Researcher: The chemical problem here is a crowded, mixed surface. The target, an inosine/xanthosine triphosphatase from Aliicoccus persicus, offers lysine-bearing loops beside acidic side chains, with small polar residues and a few aromatic rings between them. A binder has to match charges without leaving like charges face to face. These are the sequences, each numbered from its first residue.

Target: MKIIVGSKNEHKVNAVRQAAKEFFTDFEVMGIKTSSGVSEKPIGDDETLTGAMNRAQAVRQTHPDATYTIGLESGFNTVLGETYISNWCTITNKNGTVEKVAGIQFKKPDESGPTGFIGVVSGDALTRQDIIAQLVRDAFILMRSKEYDEN

Starting binder: MKFNFEGHPELYEQYLAQAKELAEVVKENGYTAADYAADKDLAARLTRQVVDLDPAGDQEDIEVYAELLEELQ

Backbone model:
């Protein structure tokens, strides 16, 4: 089973590997570099999700035999005049089924850190890998539900 | 160092490896670690030659790289 992520960012690749362990025992995860195809500073869920979709589809085009392809994109939302960090996942299977899932949103802090903005605001109780892994976990759950119904 | 990698030694090694490659890109383009730290648009442009970024990731990663580049100079 091949699971391919449209990023070489280790937070994202490690998160996908962490999430996949909950569903599969005999799998490989690898990351490949992709472009989001959207602006460098996407604002709003449409643009952020489009970036995630473009990454998953770019992987599917170059690796059509992958069991799953995954695109992950972070962006910004304005909520009641404040900037929130948003996260989207797109997952595809070999049959052309696509799932699109939103993750945690949280108010953007002024400072960053090596475990992400979430690490700063949570005192490292949550890391960037943790919140991406939860998002990918939810994407697998929803994808597998669709695959079950396709029978 | 300003950023704390305690409990995350593999993450530190990953950032450091990328920062070493980025340091060569910064130098090859005629810039310094100080130039990188001062201009977010420059930093994002140079960093994308080494790693793929998304918009929130740009800010999270760029500040960590800025510190590591200063340590490497």
């Amino acid at each position: 089973m091949k699971i391919i992520v449209g990023s070489k960012n280790e937070h994202k690749v490690n998160a996908v590997r962490q999430a996949a362990k909950e569903f599969f025992t005999d799998f490989e995860v690898m990351g490949i570099k992709t472009s989001s195809g959207v602006s460098e500073k996407p604002i709003g869920d449409d643009e952020t999700l489009t970036g995630a979709m473009n990454r998953a589809q770019a992987v599917r085009q170059t690796h059509p035999d992958a069991t799953y392809t995954i695109g992950l994109e972070s962006g910004f939302n304005t909520v009641l005049g404040e900037t929130y960090i948003s996260n989207w996942c797109t997952i595809t299977n070999k049959n052309g089924t696509v799932e699109k899932v939103a993750g945690i949103q949280f108010k953007k802090p002024d400072e960053s850190g090596p475990t992400g903005f979430i690490g700063v605001v949570s005192g490292d109780a949550l890391t960037r890998q943790d919140i991406i892994a939860q998002l990918v976990r939810d994407a697998f759950i929803l994808m597998r539900s669709k695959e079950y119904d396709e029978n | 160092m300003k950023f704390n990698f305690e409990g995350h030694p593999e993450l530190y090694e990953q950032y450091l490896a990328q920062a070493k490659e980025l340091a060569e890109v910064v130098k090859e383009n005629g810039y310094t670690a100080a130039d990188y730290a001062a201009d977010k648009d420059l930093a994002a442009r140079l960093t994308r030659q080494v790693v793929d970024l998304d918009p929130a990731g740009d800010q999270e990663d760029i500040e960590v790289y800025a510190e590591l580049l200063e340590e490497l100079q």

Modeller: The starting binder is a small helical protein, and the model can't place it on the target with any confidence. Every structure here is computed, and every verdict on binding comes from a predicted interface score, not a measurement.

Researcher: I'm thinking about Phe3Tyr + Arg48Lys + Glu60Lys for the binder. These sit in the first loop, helix 3 and helix 4. Worth it?

Modeller: Probably not; binding is predicted to fall, so the starting design stays the running best. Neither version is placed reliably, so there are no contacts to explain the drop, and the three substitutions can't be told apart.

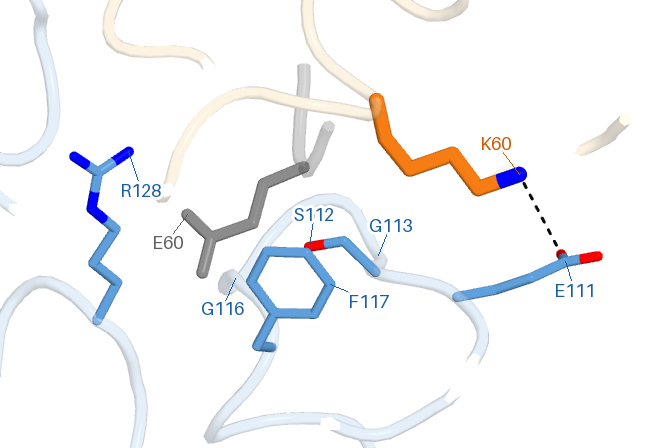
Close-up of Glu60Lys, with the old side chain gray, the new one orange and the target's residues blue, among them Ser112, Gly113, Phe117 and Arg128. Only one of the repeated predictions is pictured each time, with dashes for its possible hydrogen bonds; some don't hold up in repeat predictions, and the text doesn't count them.

Researcher: Would you keep the Phe3Tyr + Arg48Asn + Ala56Lys variant or drop it? Ala56 is near the start of helix 4.

Modeller: Drop it; predicted binding suffers, and the start is still the running best. Again there is no trustworthy pose on either side, so the contacts are silent about the cause.

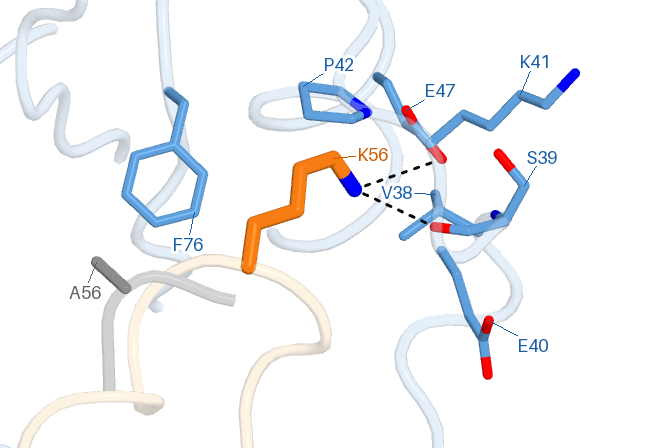
Close-up of Ala56Lys, with the old binder laid onto the new pose, near the target's Glu40, Lys41 and Phe76.

Researcher: Is it correct to say that the Val64Ser variant, a single substitution in helix 4, outperforms the running best in binding the target?

Modeller: Correct, by prediction: it outperforms the start and becomes the running best. Yet Ser64 has no steady contact with the target. As the only substitution it earns the credit, but the contacts don't show how. Perhaps a polar side chain simply suits a position off the interface better than a greasy one.

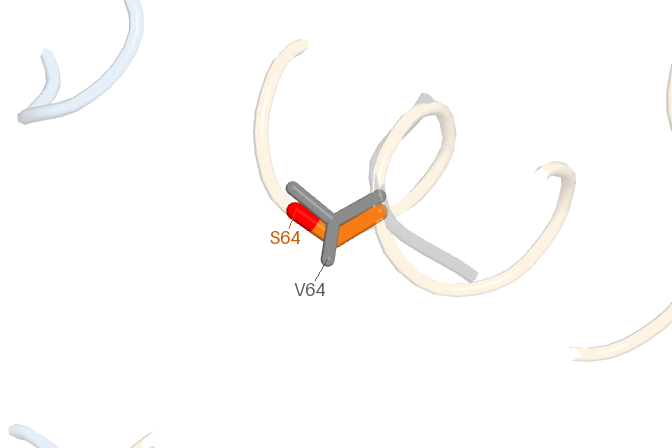
Close-up of Val64Ser, with the old binder laid onto the new pose; no target residue is close enough to be drawn.

Researcher: Is it true, as my colleague thinks, that the Glu60Gln variant binds the target more poorly than the running best?

Modeller: Yes, your colleague is right: predicted binding falls sharply, and Val64Ser stays the running best. In that design the binder's Glu60 hydrogen-bonds to the target's Ser112 and to the backbone of Gly113, and rests against Gly113 and Pro114. With Gln60 the pose is no longer reliable. Glutamine can also hydrogen-bond, so the contacts alone don't explain so large a loss.

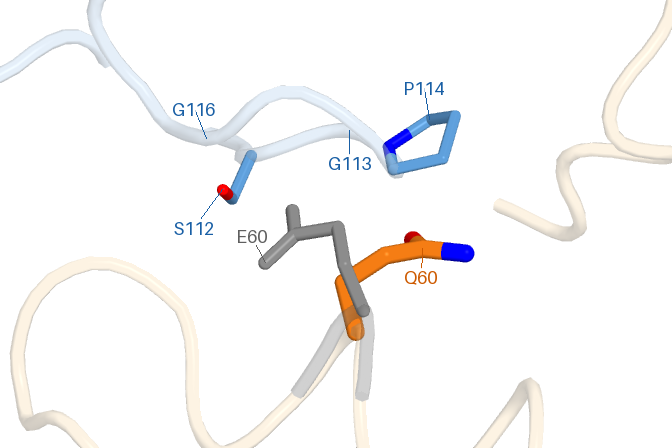
Close-up of Glu60Gln beside the target's Ser112, Gly113, Pro114 and Gly116.

Researcher: I'm now considering Pro55Ala + Glu60Gln, both in helix 4. Worth it?

Modeller: Probably not; a large fall in binding is predicted, and the running best is unchanged. Pro55 had been touching the target's Lys41, Ser74 and Phe76, and Glu60 had its bonds at Ser112 and Gly113. The variant has no dependable pose. Since Glu60Gln does as badly alone on this same background, the result says little about Pro55Ala.

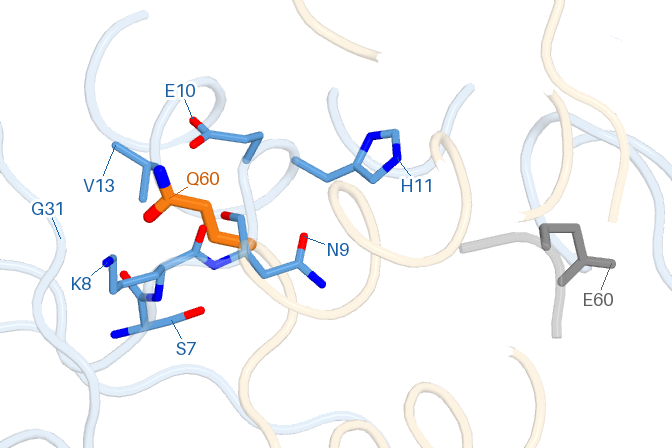
Close-up of Glu60Gln, with the variant laid onto the earlier design's pose, near the target's Lys8, Asn9, Glu10 and His11.

Researcher: Would you keep the Gln18Arg + Asp58Glu + Glu60Gln variant or drop it? Residue 18 is in helix 1, the others in helix 4.

Modeller: Keep it; binding is predicted to improve, and this is the new running best. Gln18 hydrogen-bonded to the target's Glu10 and to the backbone of Lys8. Arg18 keeps the Lys8 bond and forms a salt bridge with Glu10, an opposite-charge pairing that plausibly helps, although Lys8 is a like charge nearby. Glu58 only grazes Lys41. Gln60 now lies against Pro114 and Thr115 and hydrogen-bonds to Arg128, so glutamine is workable here in this company. No single substitution can take the credit.

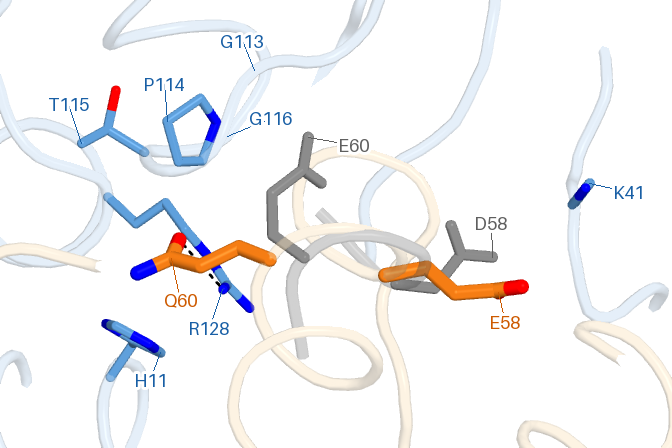
Close-up of Glu60Gln and Asp58Glu, with the target's Lys41, Pro114, Thr115 and Arg128 among the residues drawn.

Researcher: Is it correct to say that the Leu16Glu + Pro55Ala + Leu68Ile variant outperforms the running best?

Modeller: Correct, as predicted: it does better and takes over as the running best. Residues 16 and 68 have no steady target contact before or after. At 55, proline touched the target's Ser74 and Phe76; alanine touches Lys41 and Phe76, and its backbone hydrogen-bonds to Ser74. Small alanine plausibly suits this close spot, but the three substitutions aren't separated. Elsewhere the binder's Asp52 gains a salt bridge with the target's Arg55, while Arg18 loses its packing on Lys8.

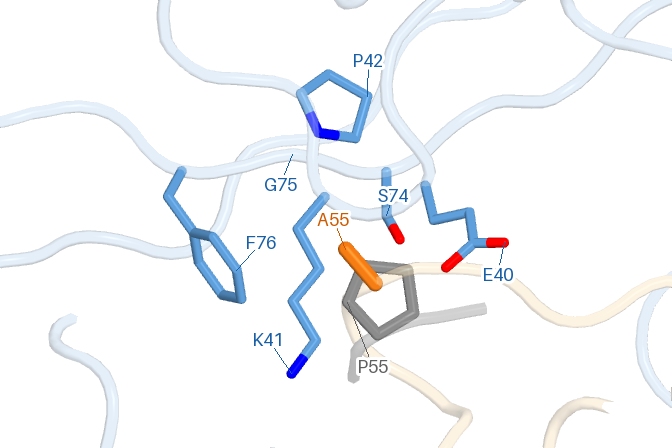
Close-up of Pro55Ala beside the target's Lys41, Ser74, Gly75 and Phe76.

Researcher: Is it true, as my colleague thinks, that Gln49Arg + Glu58Ile binds more poorly than the running best? Residue 49 is in helix 3.

Modeller: Yes, your colleague is right; the predicted drop is large, and the running best stands. Gln49 made only slight contact with the target's Lys33, and Glu58 with Lys41. The variant loses its reliable pose. One plausible factor is that Arg49 brings a second positive charge towards Lys33.

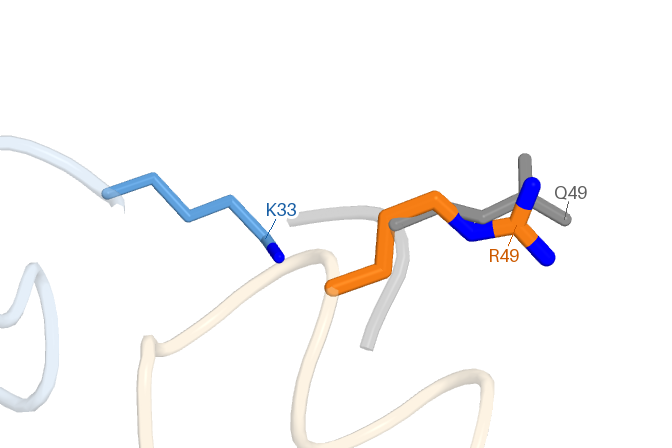
Close-up of Gln49Arg, with the variant laid onto the earlier design's pose, next to the target's Lys33.

Researcher: What about Tyr15Glu + Gln49Tyr + Glu58Lys for the binder, with Tyr15 in helix 1? Worth it?

Modeller: Probably not; binding is predicted to fall a long way, and the running best holds. Tyr15 had packed on the target's His11 and hydrogen-bonded to it, while the other two positions made only light contact with Lys33 and Lys41. None of this survives in a confident pose. Lys58 would set like charge near Lys41, which may contribute, but the three can't be separated.

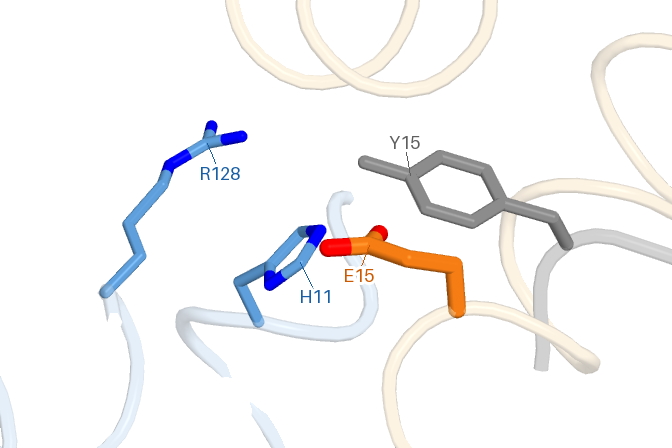
Close-up of Tyr15Glu, with the variant laid onto the earlier design's pose, near the target's His11 and Arg128.

Researcher: Would you keep the Tyr15Leu + Lys40Pro variant or drop it? Lys40 is in helix 3.

Modeller: Keep it; a large gain in binding is predicted, and it becomes the running best. Leu15 gives up the bond to the target's His11 and packs on Glu10 instead. Pro40, like Lys40, has no steady contact. Around them, the binder's Phe5 now packs on Pro114, His8 hydrogen-bonds to Asp124, and Leu11 packs on His11. Asp54 loses its salt bridge with Arg128. So the Tyr15 hydrogen bond is evidently dispensable, but which substitution drives the gain is unresolved.

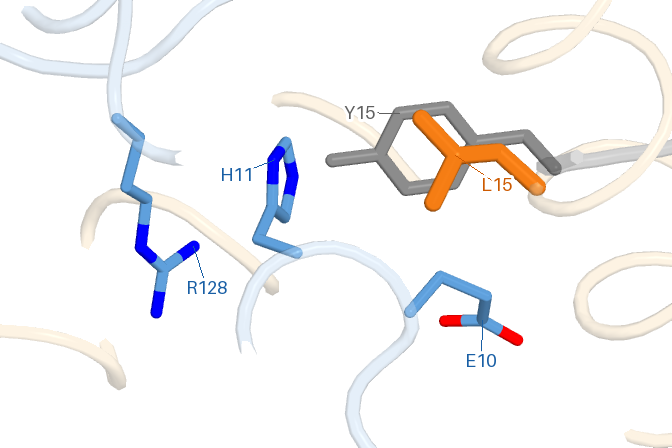
Close-up of Tyr15Leu beside the target's Glu10, His11 and Arg128.

Researcher: Is it correct to say that the Asp54Leu variant, a single substitution in the loop before helix 4, outperforms the running best?

Modeller: Incorrect; it is predicted to underperform by a wide margin, and the running best stays. Asp54 forms a salt bridge with the target's Lys12 and hydrogen-bonds to Ser74, both side chain and backbone, despite having Glu73 close by. With Leu54 the confident pose is gone. Leucine has neither the charge nor the polarity for those bonds, which is the likely reason.

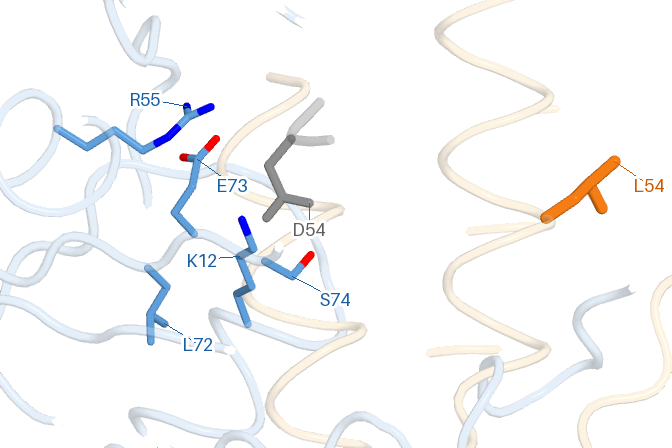
Close-up of Asp54Leu, with the variant laid onto the earlier design's pose, near the target's Lys12, Glu73 and Ser74.

Researcher: Is it true, as my colleague thinks, that Asp41Trp + Gln49Glu + Glu58Leu binds more poorly than the running best?

Modeller: No, predicted binding is comparable; with no gain, the running best is kept. Trp41 and Leu58 only brush the target's Glu40, and the backbone of Glu49 hydrogen-bonds to Lys33. Against that, Asp54 loses a hydrogen bond to Ser74, and Ala56 loses its packing on Gly75 and Phe76. These changes may offset one another.

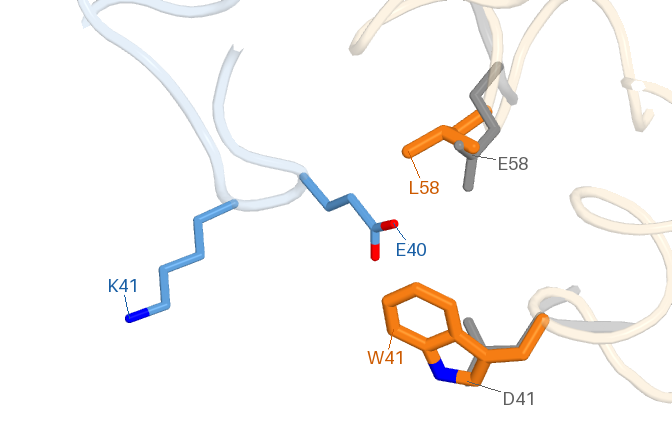
Close-up of Glu58Leu and Asp41Trp beside the target's Glu40 and Lys41.

Researcher: I'm thinking about Ala55Tyr + Gln60Arg, both in helix 4. Worth it?

Modeller: Probably not; a steep fall is predicted, and the running best stands. Ala55 packs on the target's Phe76 and shares a backbone-to-backbone hydrogen bond with Ser74. Gln60 packs on Ser112, Gly116, Phe117 and Arg128, and hydrogen-bonds to the backbone of Phe117. The variant has no reliable pose. Arg60 would put like charge beside Arg128, a plausible cause, though Tyr55 may share the blame.

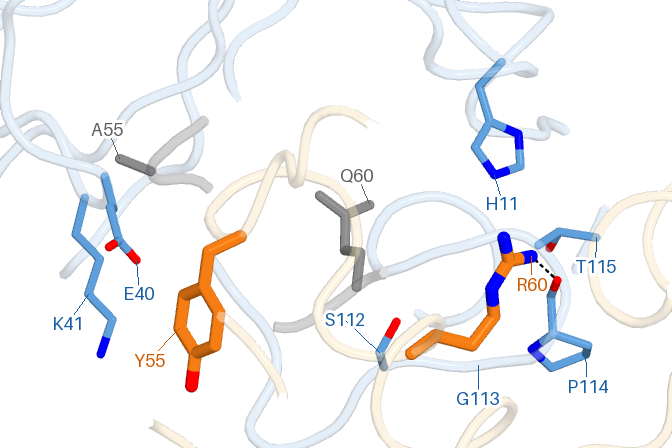
Close-up of Gln60Arg and Ala55Tyr, with the target's Lys41, Ser112, Gly113 and Pro114 among the residues drawn.

Researcher: Would you keep the Asp61Met + Glu63Gln variant or drop it? Both residues are in helix 4.

Modeller: Drop it; binding is predicted to suffer badly, and the running best remains. Asp61 makes a salt bridge with the target's Arg128 and a hydrogen bond to Asn9; Met61 merely packs on Asn9. Glu63 hydrogen-bonds to the backbone of Ser112, whereas Gln63 makes only slight contact there. The pose shifts as well, and Phe3 comes off Ser112 and Gly113. Uncharged methionine can't replace the salt bridge, which probably matters, but Glu63Gln isn't isolated.

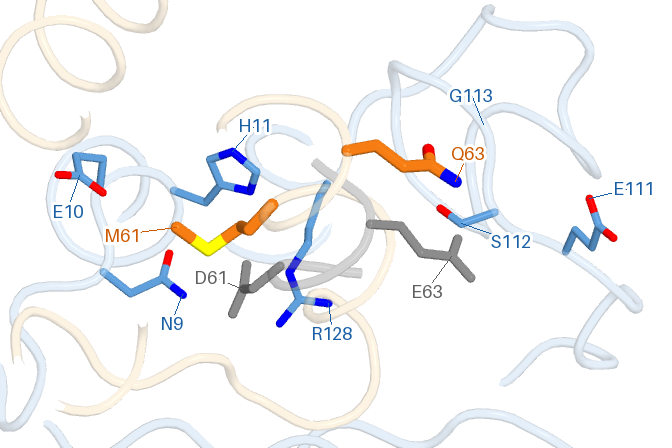
Close-up of Asp61Met and Glu63Gln, with the target's Asn9, Ser112, Gly113 and Arg128 among the residues drawn.

Researcher: Is it correct to say that Asn4Gln + Arg48Ile + Gly57Ala outperforms the running best? These span the first loop, helix 3 and helix 4.

Modeller: Incorrect; it is predicted to do far worse, and the running best is unchanged. Asn4 only grazes the target's Pro114. Arg48 forms a salt bridge with Glu40, and its backbone hydrogen-bonds to Lys33; Gly57's backbone does the same to Ser74. The variant isn't placed with confidence. Isoleucine has no charge to pair with Glu40, a likely part of the loss, but the three changes came together.

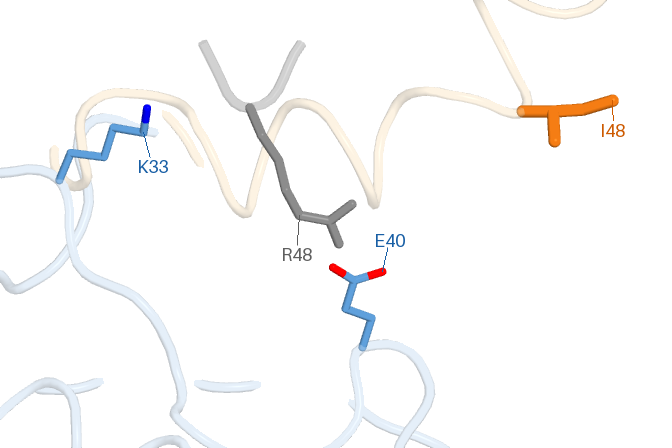
Close-up of Arg48Ile, with the variant laid onto the earlier design's pose, beside the target's Lys33 and Glu40.

Researcher: Is it true, as my colleague thinks, that Lys2Glu + Gln14Asn + Asp61Ala binds more poorly than the running best?

Modeller: Yes, your colleague is right; the predicted loss is large, and the running best stays. Lys2 lightly touches the target's Glu111. Gln14 packs on Glu10 and hydrogen-bonds to the target's Asn14. Asp61 holds Arg128 and Asn9. No confident pose remains to show what replaces them. Alanine, like methionine before it, can't form the salt bridge with Arg128, so that is a reasonable suspect, not a proven one.

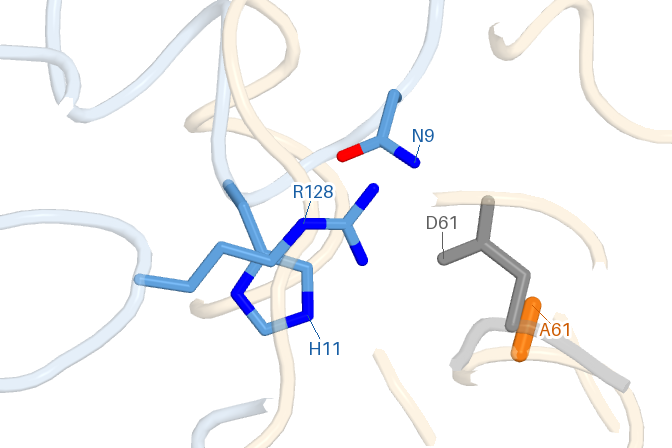
Close-up of Asp61Ala, with the variant laid onto the earlier design's pose, near the target's Asn9, His11 and Arg128.

Researcher: And Phe3Gln + Gln14Asn + Glu63Asn for the binder: worth it?

Modeller: Probably not; binding is predicted to drop heavily, and the running best is kept. Phe3 packs on the target's Ser112, Gly113 and Pro114, but Gln3 has no steady contact. Asn14 still packs on Glu10 but loses the hydrogen bond to the target's Asn14. Asn63 loses Glu63's bond to the Ser112 backbone. Polar Gln3 is a poor stand-in for an aromatic ring, which may explain part of the fall.

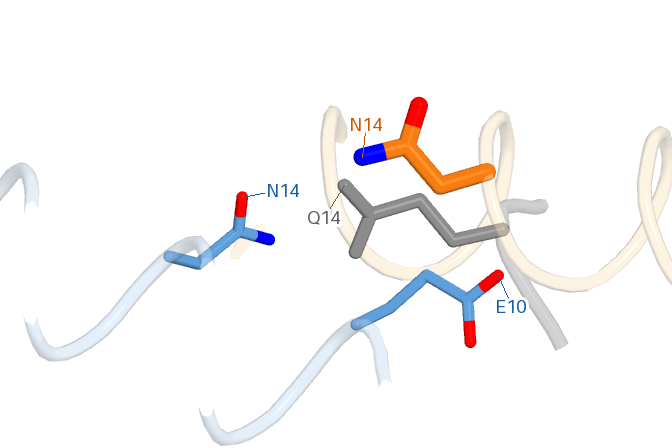
Close-up of Gln14Asn beside the target's Glu10 and Asn14.

Researcher: So which design is best overall?

Modeller: The one that arrived with Tyr15Leu + Lys40Pro, which also carries Val64Ser, Gln18Arg, Asp58Glu, Glu60Gln, Leu16Glu, Pro55Ala and Leu68Ile. It is predicted to bind far better than the start, with a confident interface.

Best design: MKFNFEGHPELYEQLEARAKELAEVVKENGYTAADYAADPDLAARLTRQVVDLDAAGEQQDIESYAEILEELQ

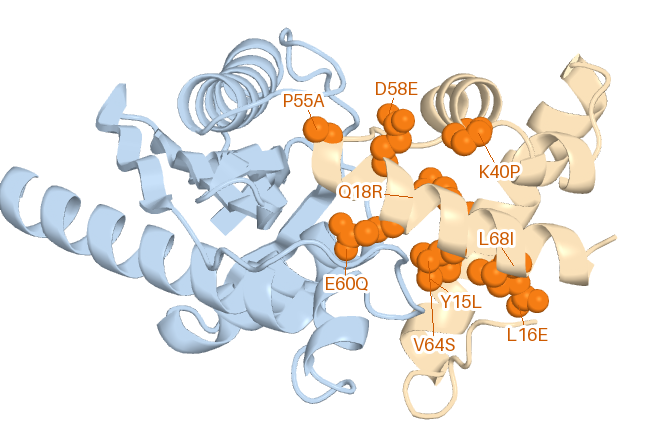
The whole final complex, with the target pale blue, the binder pale orange and the side chains that differ from the start shown as orange spheres.

Researcher: What does this target want from a binder?

Modeller: The predictions favor well-placed charge around a small, close-fitting helix start. Asp54 is the clearest case, because its loss was tested alone: keep an acid there for Lys12 and Ser74. Keep Asp61 for Arg128 too; both uncharged replacements fail, though always in company. Arg18 and Arg48 suit Glu10 and Glu40, and Asp52 pairs with Arg55.

At 55 and 56, small alanines fit beside Ser74 and Phe76; tyrosine at 55 and lysine at 56 both sit in losing variants. Phe3 and Phe5 want to stay aromatic against the 112–114 loop, and Leu15 can be greasy. Glu63 looks worth keeping for the Ser112 backbone, and Gln14 for Asn14. Position 60 depends on context: glutamine fails in an early design yet serves in the best one.

Avoid adding positive charge at 60, near Arg128, or at 49 and 58, near Lys33 and Lys41. Those warnings come from combined substitutions, so they are cautions to test, not rules.